Student: Which surface of the target does this binder cover?

Tutor: A patch of an Alkalimarinus YchJ family protein formed by its N-terminal loop, several helical stretches, a short strand and nearby loops. All structures and binding effects here are computed from modelled interfaces, not measured.

Student: Here is the target: MTNNLKCPCGGDYAEQSLSYSECCEPFISGSAKPEHCEQLMRSRYTAYSLAKVDYLMATWHPSKQADLNRQELVQSAESTEWLRLEVVKSHQQGNNGVIEFNAWFKDSDGQGQKSEMKCLHETSRFEKVGEQWYYVDGDVESPGLSSSGLSKVGRNDPCPCGSGKKYKKCCG

And the starting binder, a nanobody numbered sequentially rather than by an antibody scheme: EVQLVESGGGVVQPGGSLRLSCVASRIIVSRKVMAWYRQTPGNQRDWLATIFRQGFLEYADSVKGRFTVSRDNAKNTVYLQMNSLRPEDTALYYCRDELRDYWGQGTLVTVSS

Co-folded model of the target and the binder:
């Protein structure tokens, strides 16, 4: 099956705008493996955008998987509309990787209420175990008013990483 | 309460076409992962097609090229267009909110001469 829609991650891997089928679909479907942690990171962003929760769980580092709750991830994915991804820094050395990115989103609640566009800024850490890259964790600066640069996540807000936990119990 | 109501089933000759509809209430289908399944007597429900958020699609090999899933956000409705129907497509067809495990009651499709 060919999905010729532009990839949600922007498809700017190697400075090209790519379709989903050319960009993240091979990783999400499992027909290819990410060779760089940025490919994994972009595929996870795309999976959040499409609510492909099982992929998110499978690509979380094994040491973190015992704390995952599938229903909380479903709730987080369904309540968040991801709009745009900007990779700021991408670094990989050996079996370790760090990706710094901005991701813009709106909260969605199923009732059509207007929401303000917010920005998630995260520096995410990745580790290759065997032949597989995994997301480990990340340092999150507040999602909020994207134009101000002074946004903060409240301690009791849902964590913008999509774990389904309150910010204070996850990334805070 | 979430309701998924399928319609558009009926009797059709082999080679014919039908379009099934799944009208949803209390959820917004454009924000959901929605799927179509079918079931023949004595068997488990078989997955056919999924429409993801942003309109991305997946199909079972058995229906690729013959079935198309789509969505009309203004009508909060998911469709299954079925072409080149075969007798083995005779089944009860269901739509599902995949991640929440909500099912409709089904609509019967019979393909016979």
């Amino acid at each position: 099956m060919t999905n010729n829609l532009k990839c949600p991650c922007g498809g700017d891997y190697a400075e090209q705008s790519l379709s989903y089928s050319e960009c993240c679909e091979p990783f999400i479907s499992g027909s290819a493996k990410p060779e760089h942690c940025e490919q994994l990171m972009r595929s996870r962003y795309t999976a959040y955008s499409l609510a492909k929760v099982d992929y998110l769980m499978a690509t979380w580092h094994p040491s973190k998987q015992a704390d995952l709750n599938r229903q909380e991830l479903v709730q987080s994915a369904e309540s968040t509309e991801w709009l745009r991804l900007e990779v700021v820094k991408s670094h990989q050395q050996g079996n370790n990787g760090v990706i710094e990115f901005n991701a813009w989103f709106k909260d969605s609640d199923g009732q059509g209420q207007k929401s303000e566009m917010k920005c998630l800024h995260e520096t995410s850490r990745f580790e290759k175990v065997g032949e597989q890259w995994y997301y480990v964790d990340g340092d999150v600066e507040s999602p909020g008013l994207s134009s101000s640069g002074l946004s903060k996540v409240g301690r009791n807000d849902p964590c913008p990483c999509g774990s389904g936990k309150k910010y204070k119990k996850c990334c805070g | 309460e979430v309701q998924l109501v399928e319609s558009g089933g009926g009797v059709v000759q082999p080679g014919g076409s039908l379009r099934l509809s799944c009208v949803a209430s209390r959820i917004i289908v454009s924000r959901k992962v929605m799927a179509w399944y079918r079931q023949t007597p004595g068997n488990q429900r078989d997955w056919l097609a999924t429409i993801f958020r942003q309109g991305f699609l997946e199909y079972a090999d058995s229906v690729k090229g013959r079935f198309t899933v789509s969505r009309d956000n203004a009508k909060n409705t998911v469709y299954l267009q079925m072409n080149s129907l075969r007798p083995e497509d005779t089944a009860l067809y269901y739509c599902r909110d995949e991640l929440r495990d909500y099912w409709g009651q089904g609509t019967l499709v019979t393909v016979s001469s």

Each design puts substitutions into the working design, the best binder so far. Binder Glu58, in CDR2, touches target Met1 and forms a salt bridge with target Lys52. How does E58Y affect the bound state?

Tutor: It is predicted to be greatly destabilised, with no reliable pose. Tyrosine cannot supply the negative charge that probably holds the lysine.

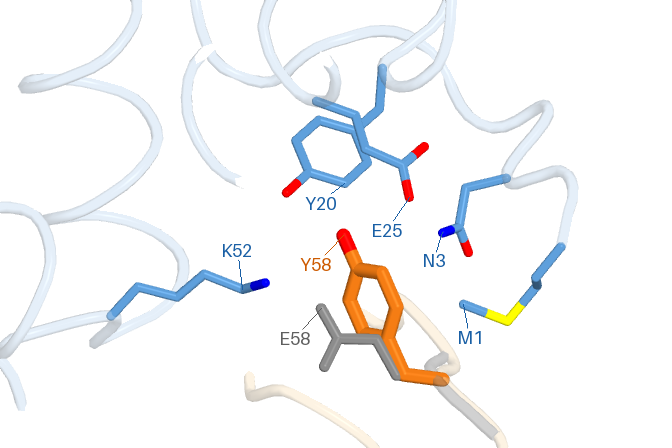
E58Y laid onto the earlier pose near target Met1 and Lys52, with the old side chain gray, the new one orange and target residues blue. Dashes in these pictures mark polar contacts in a single prediction; the text counts only contacts that most of the models share.

Student: Binder Phe52, also in CDR2, rests against target Lys52. Does F52H disrupt association?

Tutor: Yes, severely, in the prediction, and no convincing complex emerges. A smaller, more polar ring may cover the lysine's hydrocarbon stem poorly.

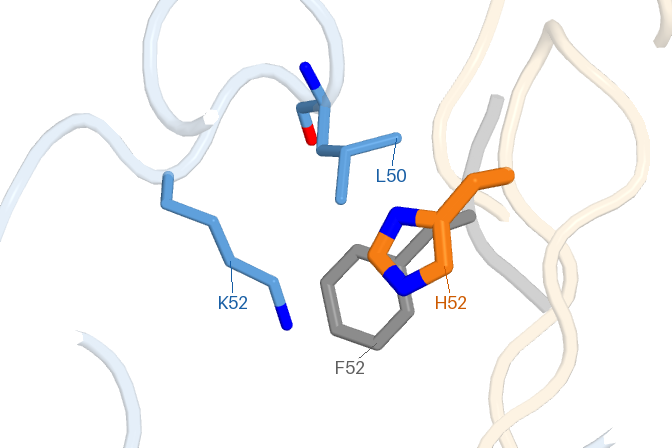
F52H beside target Leu50 and Lys52.

Student: Binder Arg53, in CDR2, hydrogen-bonds to the backbone of target Ala77 and Thr80. Arg100, in CDR3, contacts target Val74, hydrogen-bonds to Gln75 and pairs with Glu78. Predict engagement for R53Y with R100D.

Tutor: Probably far weaker, with no settled pose. Tyrosine may not reproduce arginine's backbone bonds, and aspartate could repel target Glu78, but their effects cannot be separated.

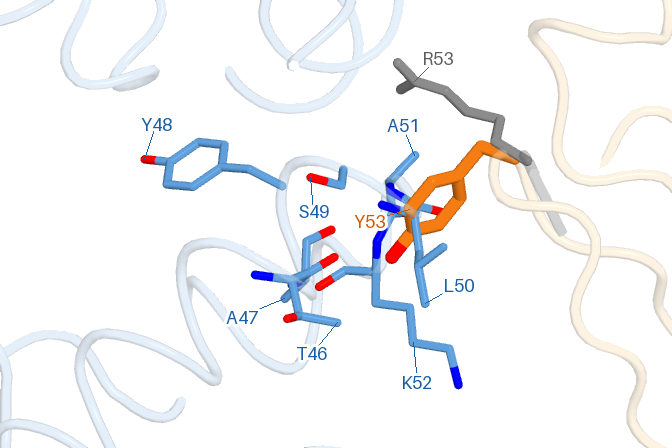
R53Y laid onto the earlier pose near target Ser49, Leu50 and Ala51.

Student: Is complex formation favoured by R53W alone, replacing that same backbone-bonding arginine?

Tutor: It is predicted to be heavily disfavoured, and placement is uncertain. The site seems to need arginine's reach and multiple hydrogen-bond donors, which neither aromatic replacement offers.

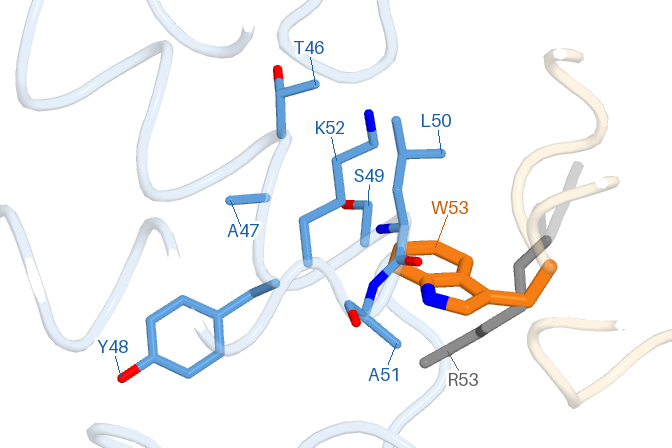
R53W laid onto the earlier pose near target Ser49, Leu50 and Ala51.

Student: Binder Glu58 pairs with target Lys52, and both it and Tyr59 touch target Met1. With E58L and Y59F, is binding stronger or weaker?

Tutor: Much weaker, by prediction, without a trustworthy pose. Losing the salt bridge is again a plausible cause, though the missing tyrosine hydroxyl could contribute.

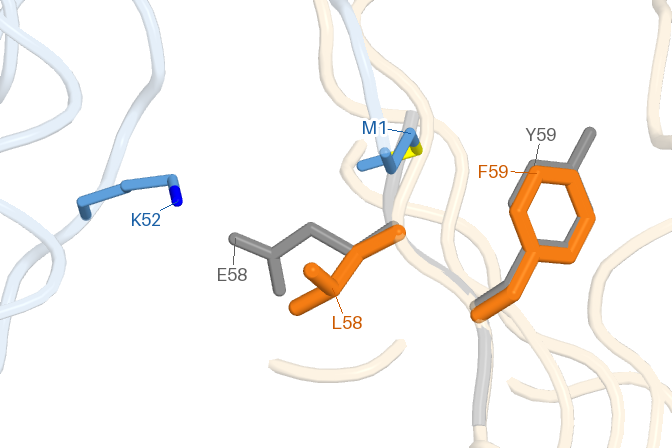
E58L and Y59F laid onto the earlier pose near target Met1 and Lys52.

Student: Binder Ile28, in CDR1, has no steady contact, while Phe56, in CDR2, nestles among target Asn3, Leu5, Pro8, Tyr20 and Leu50. What do I28V and F56K do to the bound state?

Tutor: They are predicted to destabilise it sharply, leaving no dependable pose. I suspect the charge placed in a largely hydrophobic patch, though neither substitution is isolated.

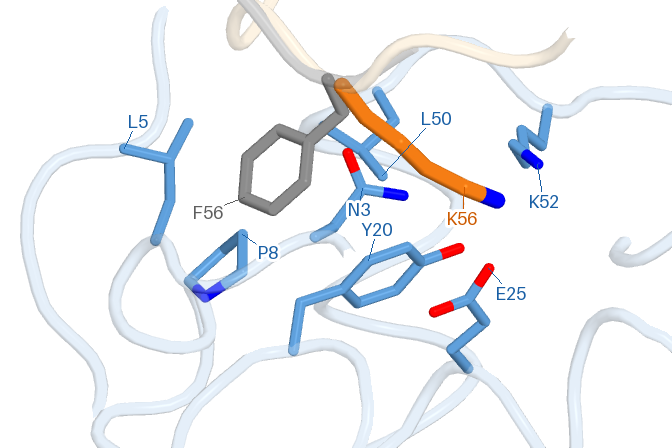
F56K laid onto the earlier pose near target Leu5, Pro8, Tyr20 and Leu50.

Student: Do I28P and E58D, changing that non-contacting isoleucine and the glutamate paired with target Lys52, disrupt association?

Tutor: Yes, predicted association falls. Neither new residue holds a steady contact. Aspartate keeps the charge but is one carbon shorter, so reach seems to matter too. Proline may also alter CDR1.

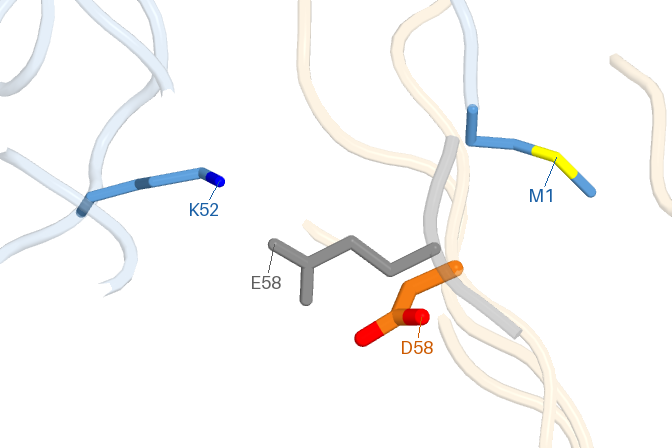
E58D near target Met1 and Lys52.

Student: Binder Tyr59 touches target Met1, and Arg100 meets target Val74, Gln75 and Glu78. What should Y59W with R100Y do to engagement?

Tutor: Probably strengthen it, so this becomes the working design. Trp59 lies against target Asn3, while Tyr100 covers target Val74 and Glu78 and hydrogen-bonds to the latter. Binder Gly55 and Leu57 gain contacts with target Asn3 as Phe56 loses its own, and binder Gln54 bonds to the backbone of target Trp82. Broader aromatic packing may outweigh the lost salt bridge, but neither substitution earns sole credit.

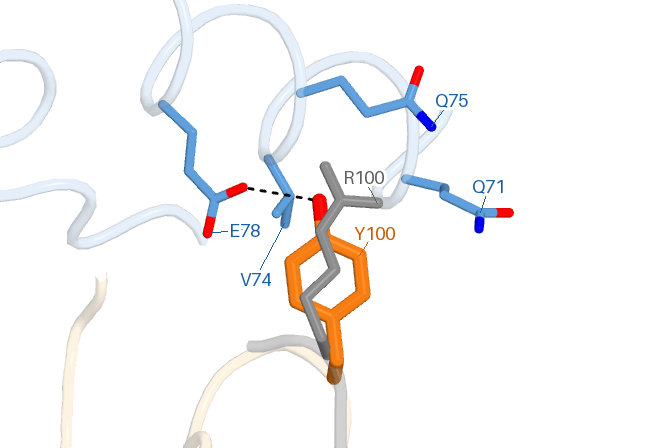
R100Y among target Val74, Gln75 and Glu78.

Student: Binder Val33, in CDR1, grazes target Leu50 and Ala51. Leu57 touches target Asn3 and bonds to it through the backbone. Do V33I and L57I favour complex formation?

Tutor: They are predicted to disfavour it strongly, with no clear pose. The contacts do not explain why such conservative changes cost so much.

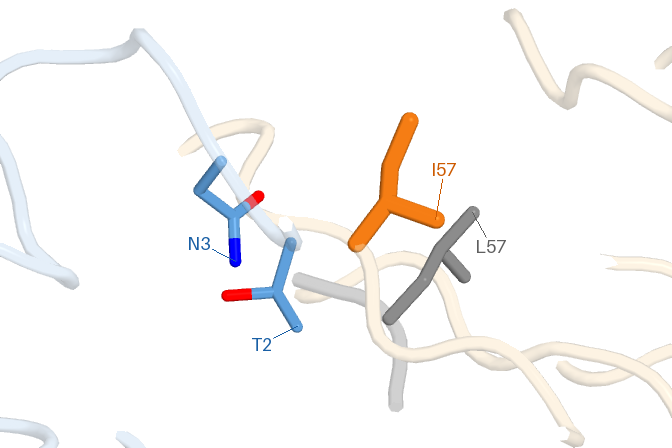
L57I beside target Thr2 and Asn3.

Student: Binder Phe52 now touches target Leu50 and Lys52, and Gln54 bonds to target Trp82's backbone. F52Y with Q54N: stronger or weaker?

Tutor: Far weaker in the model, which finds no reliable arrangement. The added hydroxyl may fit badly, or the shorter amide may fall short of its partner.

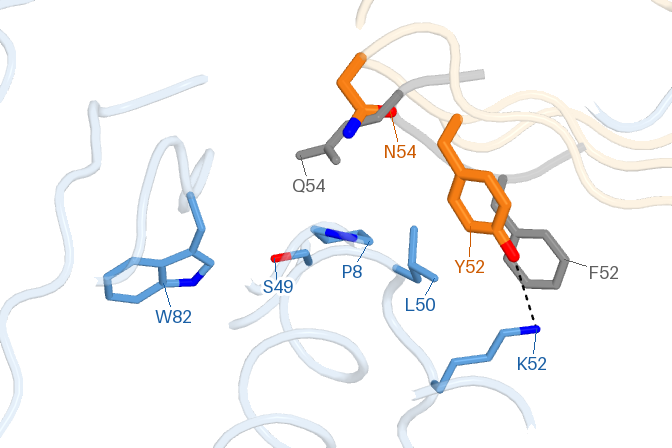
F52Y and Q54N near target Leu50, Lys52 and Trp82.

Student: How does the bound state respond to Q54N with W59Y, changing the residues that meet target Trp82 and Asn3?

Tutor: It is predicted to be much less stable, again with placement unresolved. The starting binder accommodates Tyr59, so suspicion leans towards Asn54, without proof.

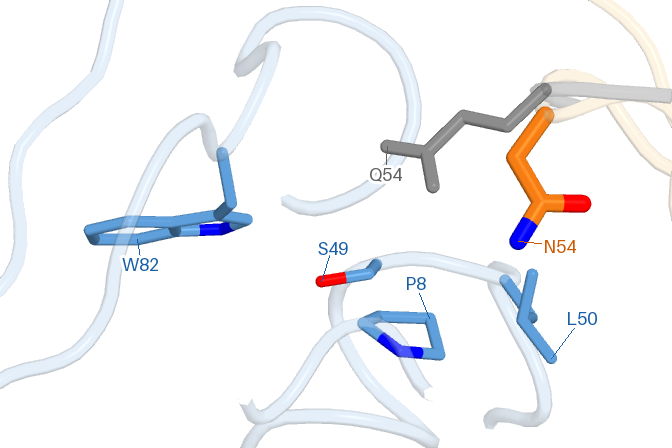
Q54N laid onto the earlier pose near target Ser49, Leu50 and Trp82.

Student: Binder Arg31, in CDR1, leans on target Ser108, and Gly55's backbone bonds to target Asn3. Do R31K and G55E disrupt association?

Tutor: No, predicted association is about the same, and the working design stays. Lys31 only brushes target Glu78 and Ser108. Glu55 keeps the bond, presumably because it needs no particular side chain.

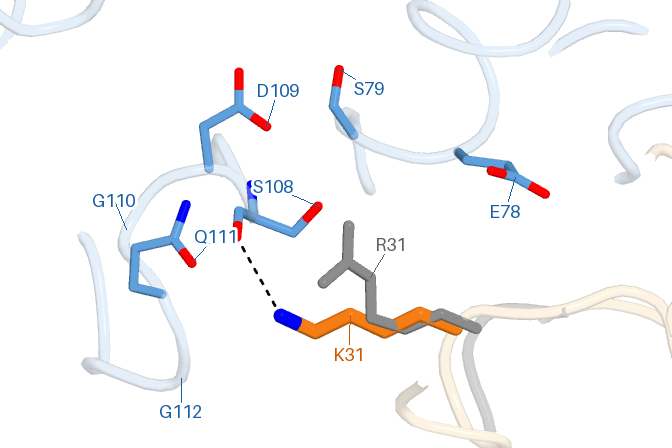
R31K near target Glu78 and Ser108.

Student: Binder Phe56 sits against target Leu5, Pro8, Tyr20 and Leu50. What is your forecast for F56L?

Tutor: Probably weaker engagement. Leucine retains only target Tyr20 and Leu50, apparently filling the patch less fully here. Binder Gln54 also shifts its bond from target Trp82 to the backbone of Ser49.

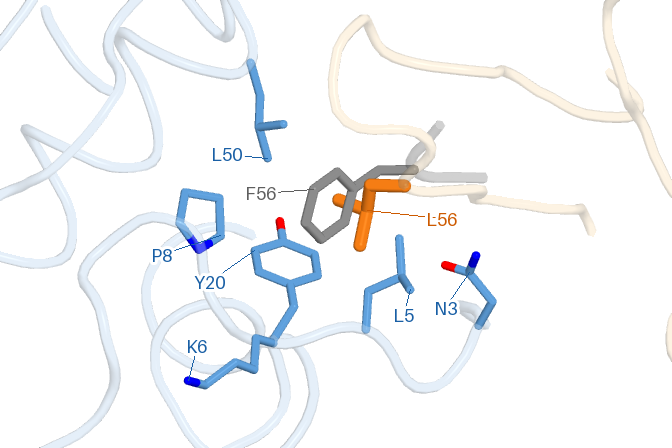
F56L among target Leu5, Pro8, Tyr20 and Leu50.

Student: Binder Leu99, in CDR3, touches only target Val74. Is complex formation favoured by L99Y together with F56L in that hydrophobic patch?

Tutor: Strongly favoured, by prediction, and both enter the working design. Tyr99 contacts target Ala51, Val53, Arg70 and Val74, and hydrogen-bonds to the backbone of the first two. Leu56 touches target Thr2, Leu5, Tyr20 and Leu50. Binder Arg53 gains contacts with target Leu50 while Phe52 loses its own. Since F56L alone does worse, the gain points to Tyr99, probably through a broad ring that also anchors a hydroxyl.

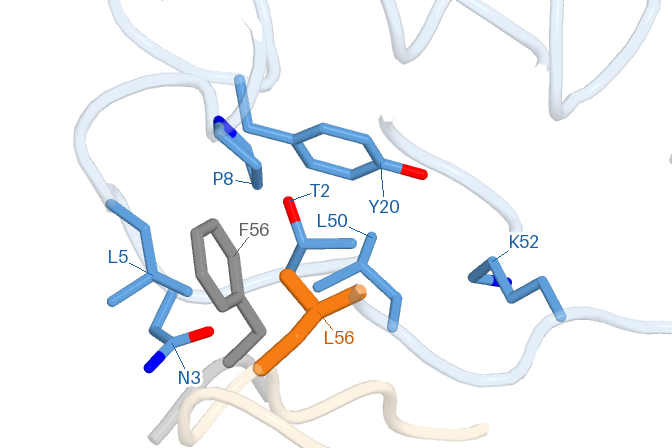
F56L among target Thr2, Leu5, Tyr20 and Leu50.

Student: Y99E replaces that tyrosine between target Ala51, Val53, Arg70 and Val74. Stronger or weaker?

Tutor: Predicted binding is far weaker, with no credible pose. Despite target Arg70 nearby, a carboxylate probably suits these nonpolar side chains poorly, and it cannot donate hydrogen bonds to backbone carbonyls.

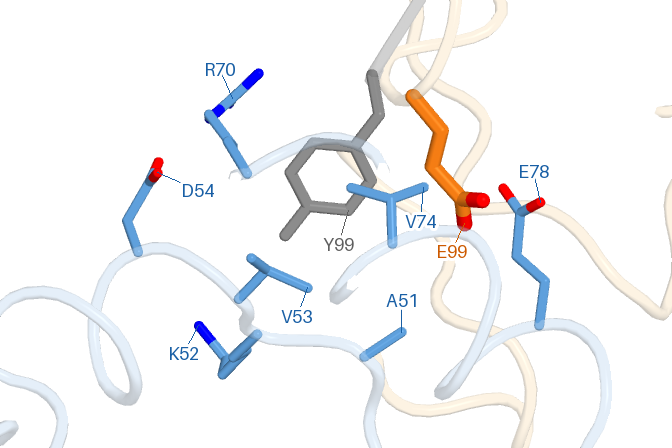
Y99E laid onto the earlier pose near target Ala51, Val53, Arg70 and Val74.

Student: Binder Phe52 now touches just target Lys52. How would you characterise the bound state with F52W?

Tutor: It is predicted to be stabilised, and Trp52 joins the working design. It reaches target Ala51 as well as Lys52. A larger, mostly nonpolar ring seems to suit this spot, consistent with histidine's poor showing.

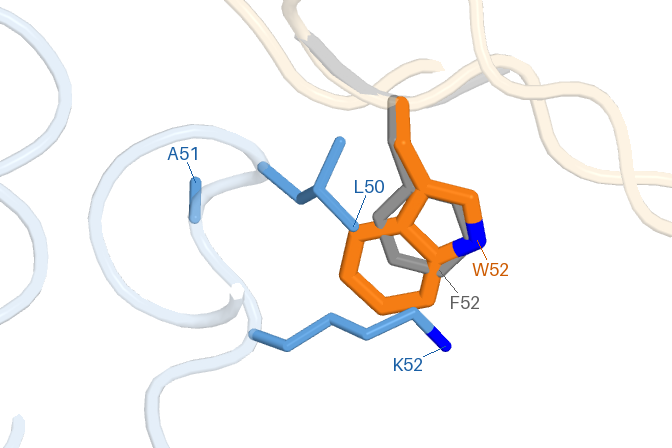
F52W beside target Ala51 and Lys52.

Student: Binder Gln54 contacts target Ser49 and Leu50 and bonds to Trp82, while Leu56 meets target Thr2, Leu5, Tyr20 and Leu50. Do Q54N and L56F disrupt association?

Tutor: Yes, predicted association drops steeply. Phe56 regains target Asn3 and Pro8, but Asn54 keeps only Leu50. Binder Gly55 and Leu57 each lose a backbone bond to target Asn3, and Arg53 loses a bond to target Ser108. The shorter amide may unsettle CDR2, though the restored ring could share the blame.

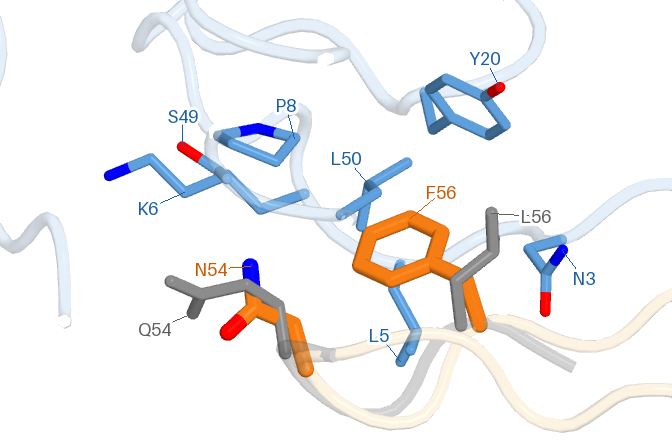
L56F and Q54N near target Asn3, Tyr20, Ser49 and Leu50.

Student: Which design is best overall?

Tutor: The one carrying F52W, F56L, Y59W, L99Y and R100Y, with a confidently modelled interface and far better predicted binding than the start: EVQLVESGGGVVQPGGSLRLSCVASRIIVSRKVMAWYRQTPGNQRDWLATIWRQGLLEWADSVKGRFTVSRDNAKNTVYLQMNSLRPEDTALYYCRDEYYDYWGQGTLVTVSS

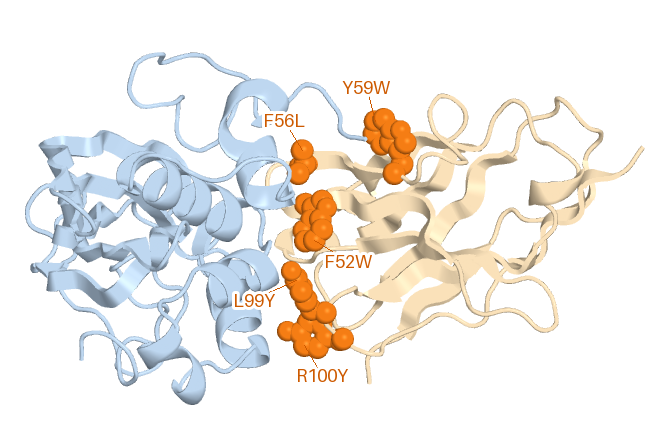
The final complex, with the target pale blue, the binder pale orange and side chains that differ from the start as orange spheres.

Student: So what does this target want from a binder?

Tutor: The predictions favour an interface carried by CDR2 and CDR3. In CDR3, they favour Tyr99 bonding to the backbone of target Ala51 and Val53, beside Tyr100 over target Val74 and Glu78. In CDR2, they favour Trp52 against target Ala51 and Lys52, a hydrophobic residue at 56 facing target Tyr20 and Leu50, and Trp59 along the target's N-terminus, although Trp59 and Tyr100 are supported only as a pair.

They also favour long polar side chains: binder Arg53 for the backbone of target Ala77 and Thr80, Gln54 for that of target Trp82, and Glu58 for target Lys52. Binder positions 31 and 55 appear more tolerant. Avoid histidine at 52, aromatics at 53 and glutamate at 99. On evidence partly from paired substitutions, also avoid lysine at 56, shortening Gln54, and shortening or neutralising Glu58.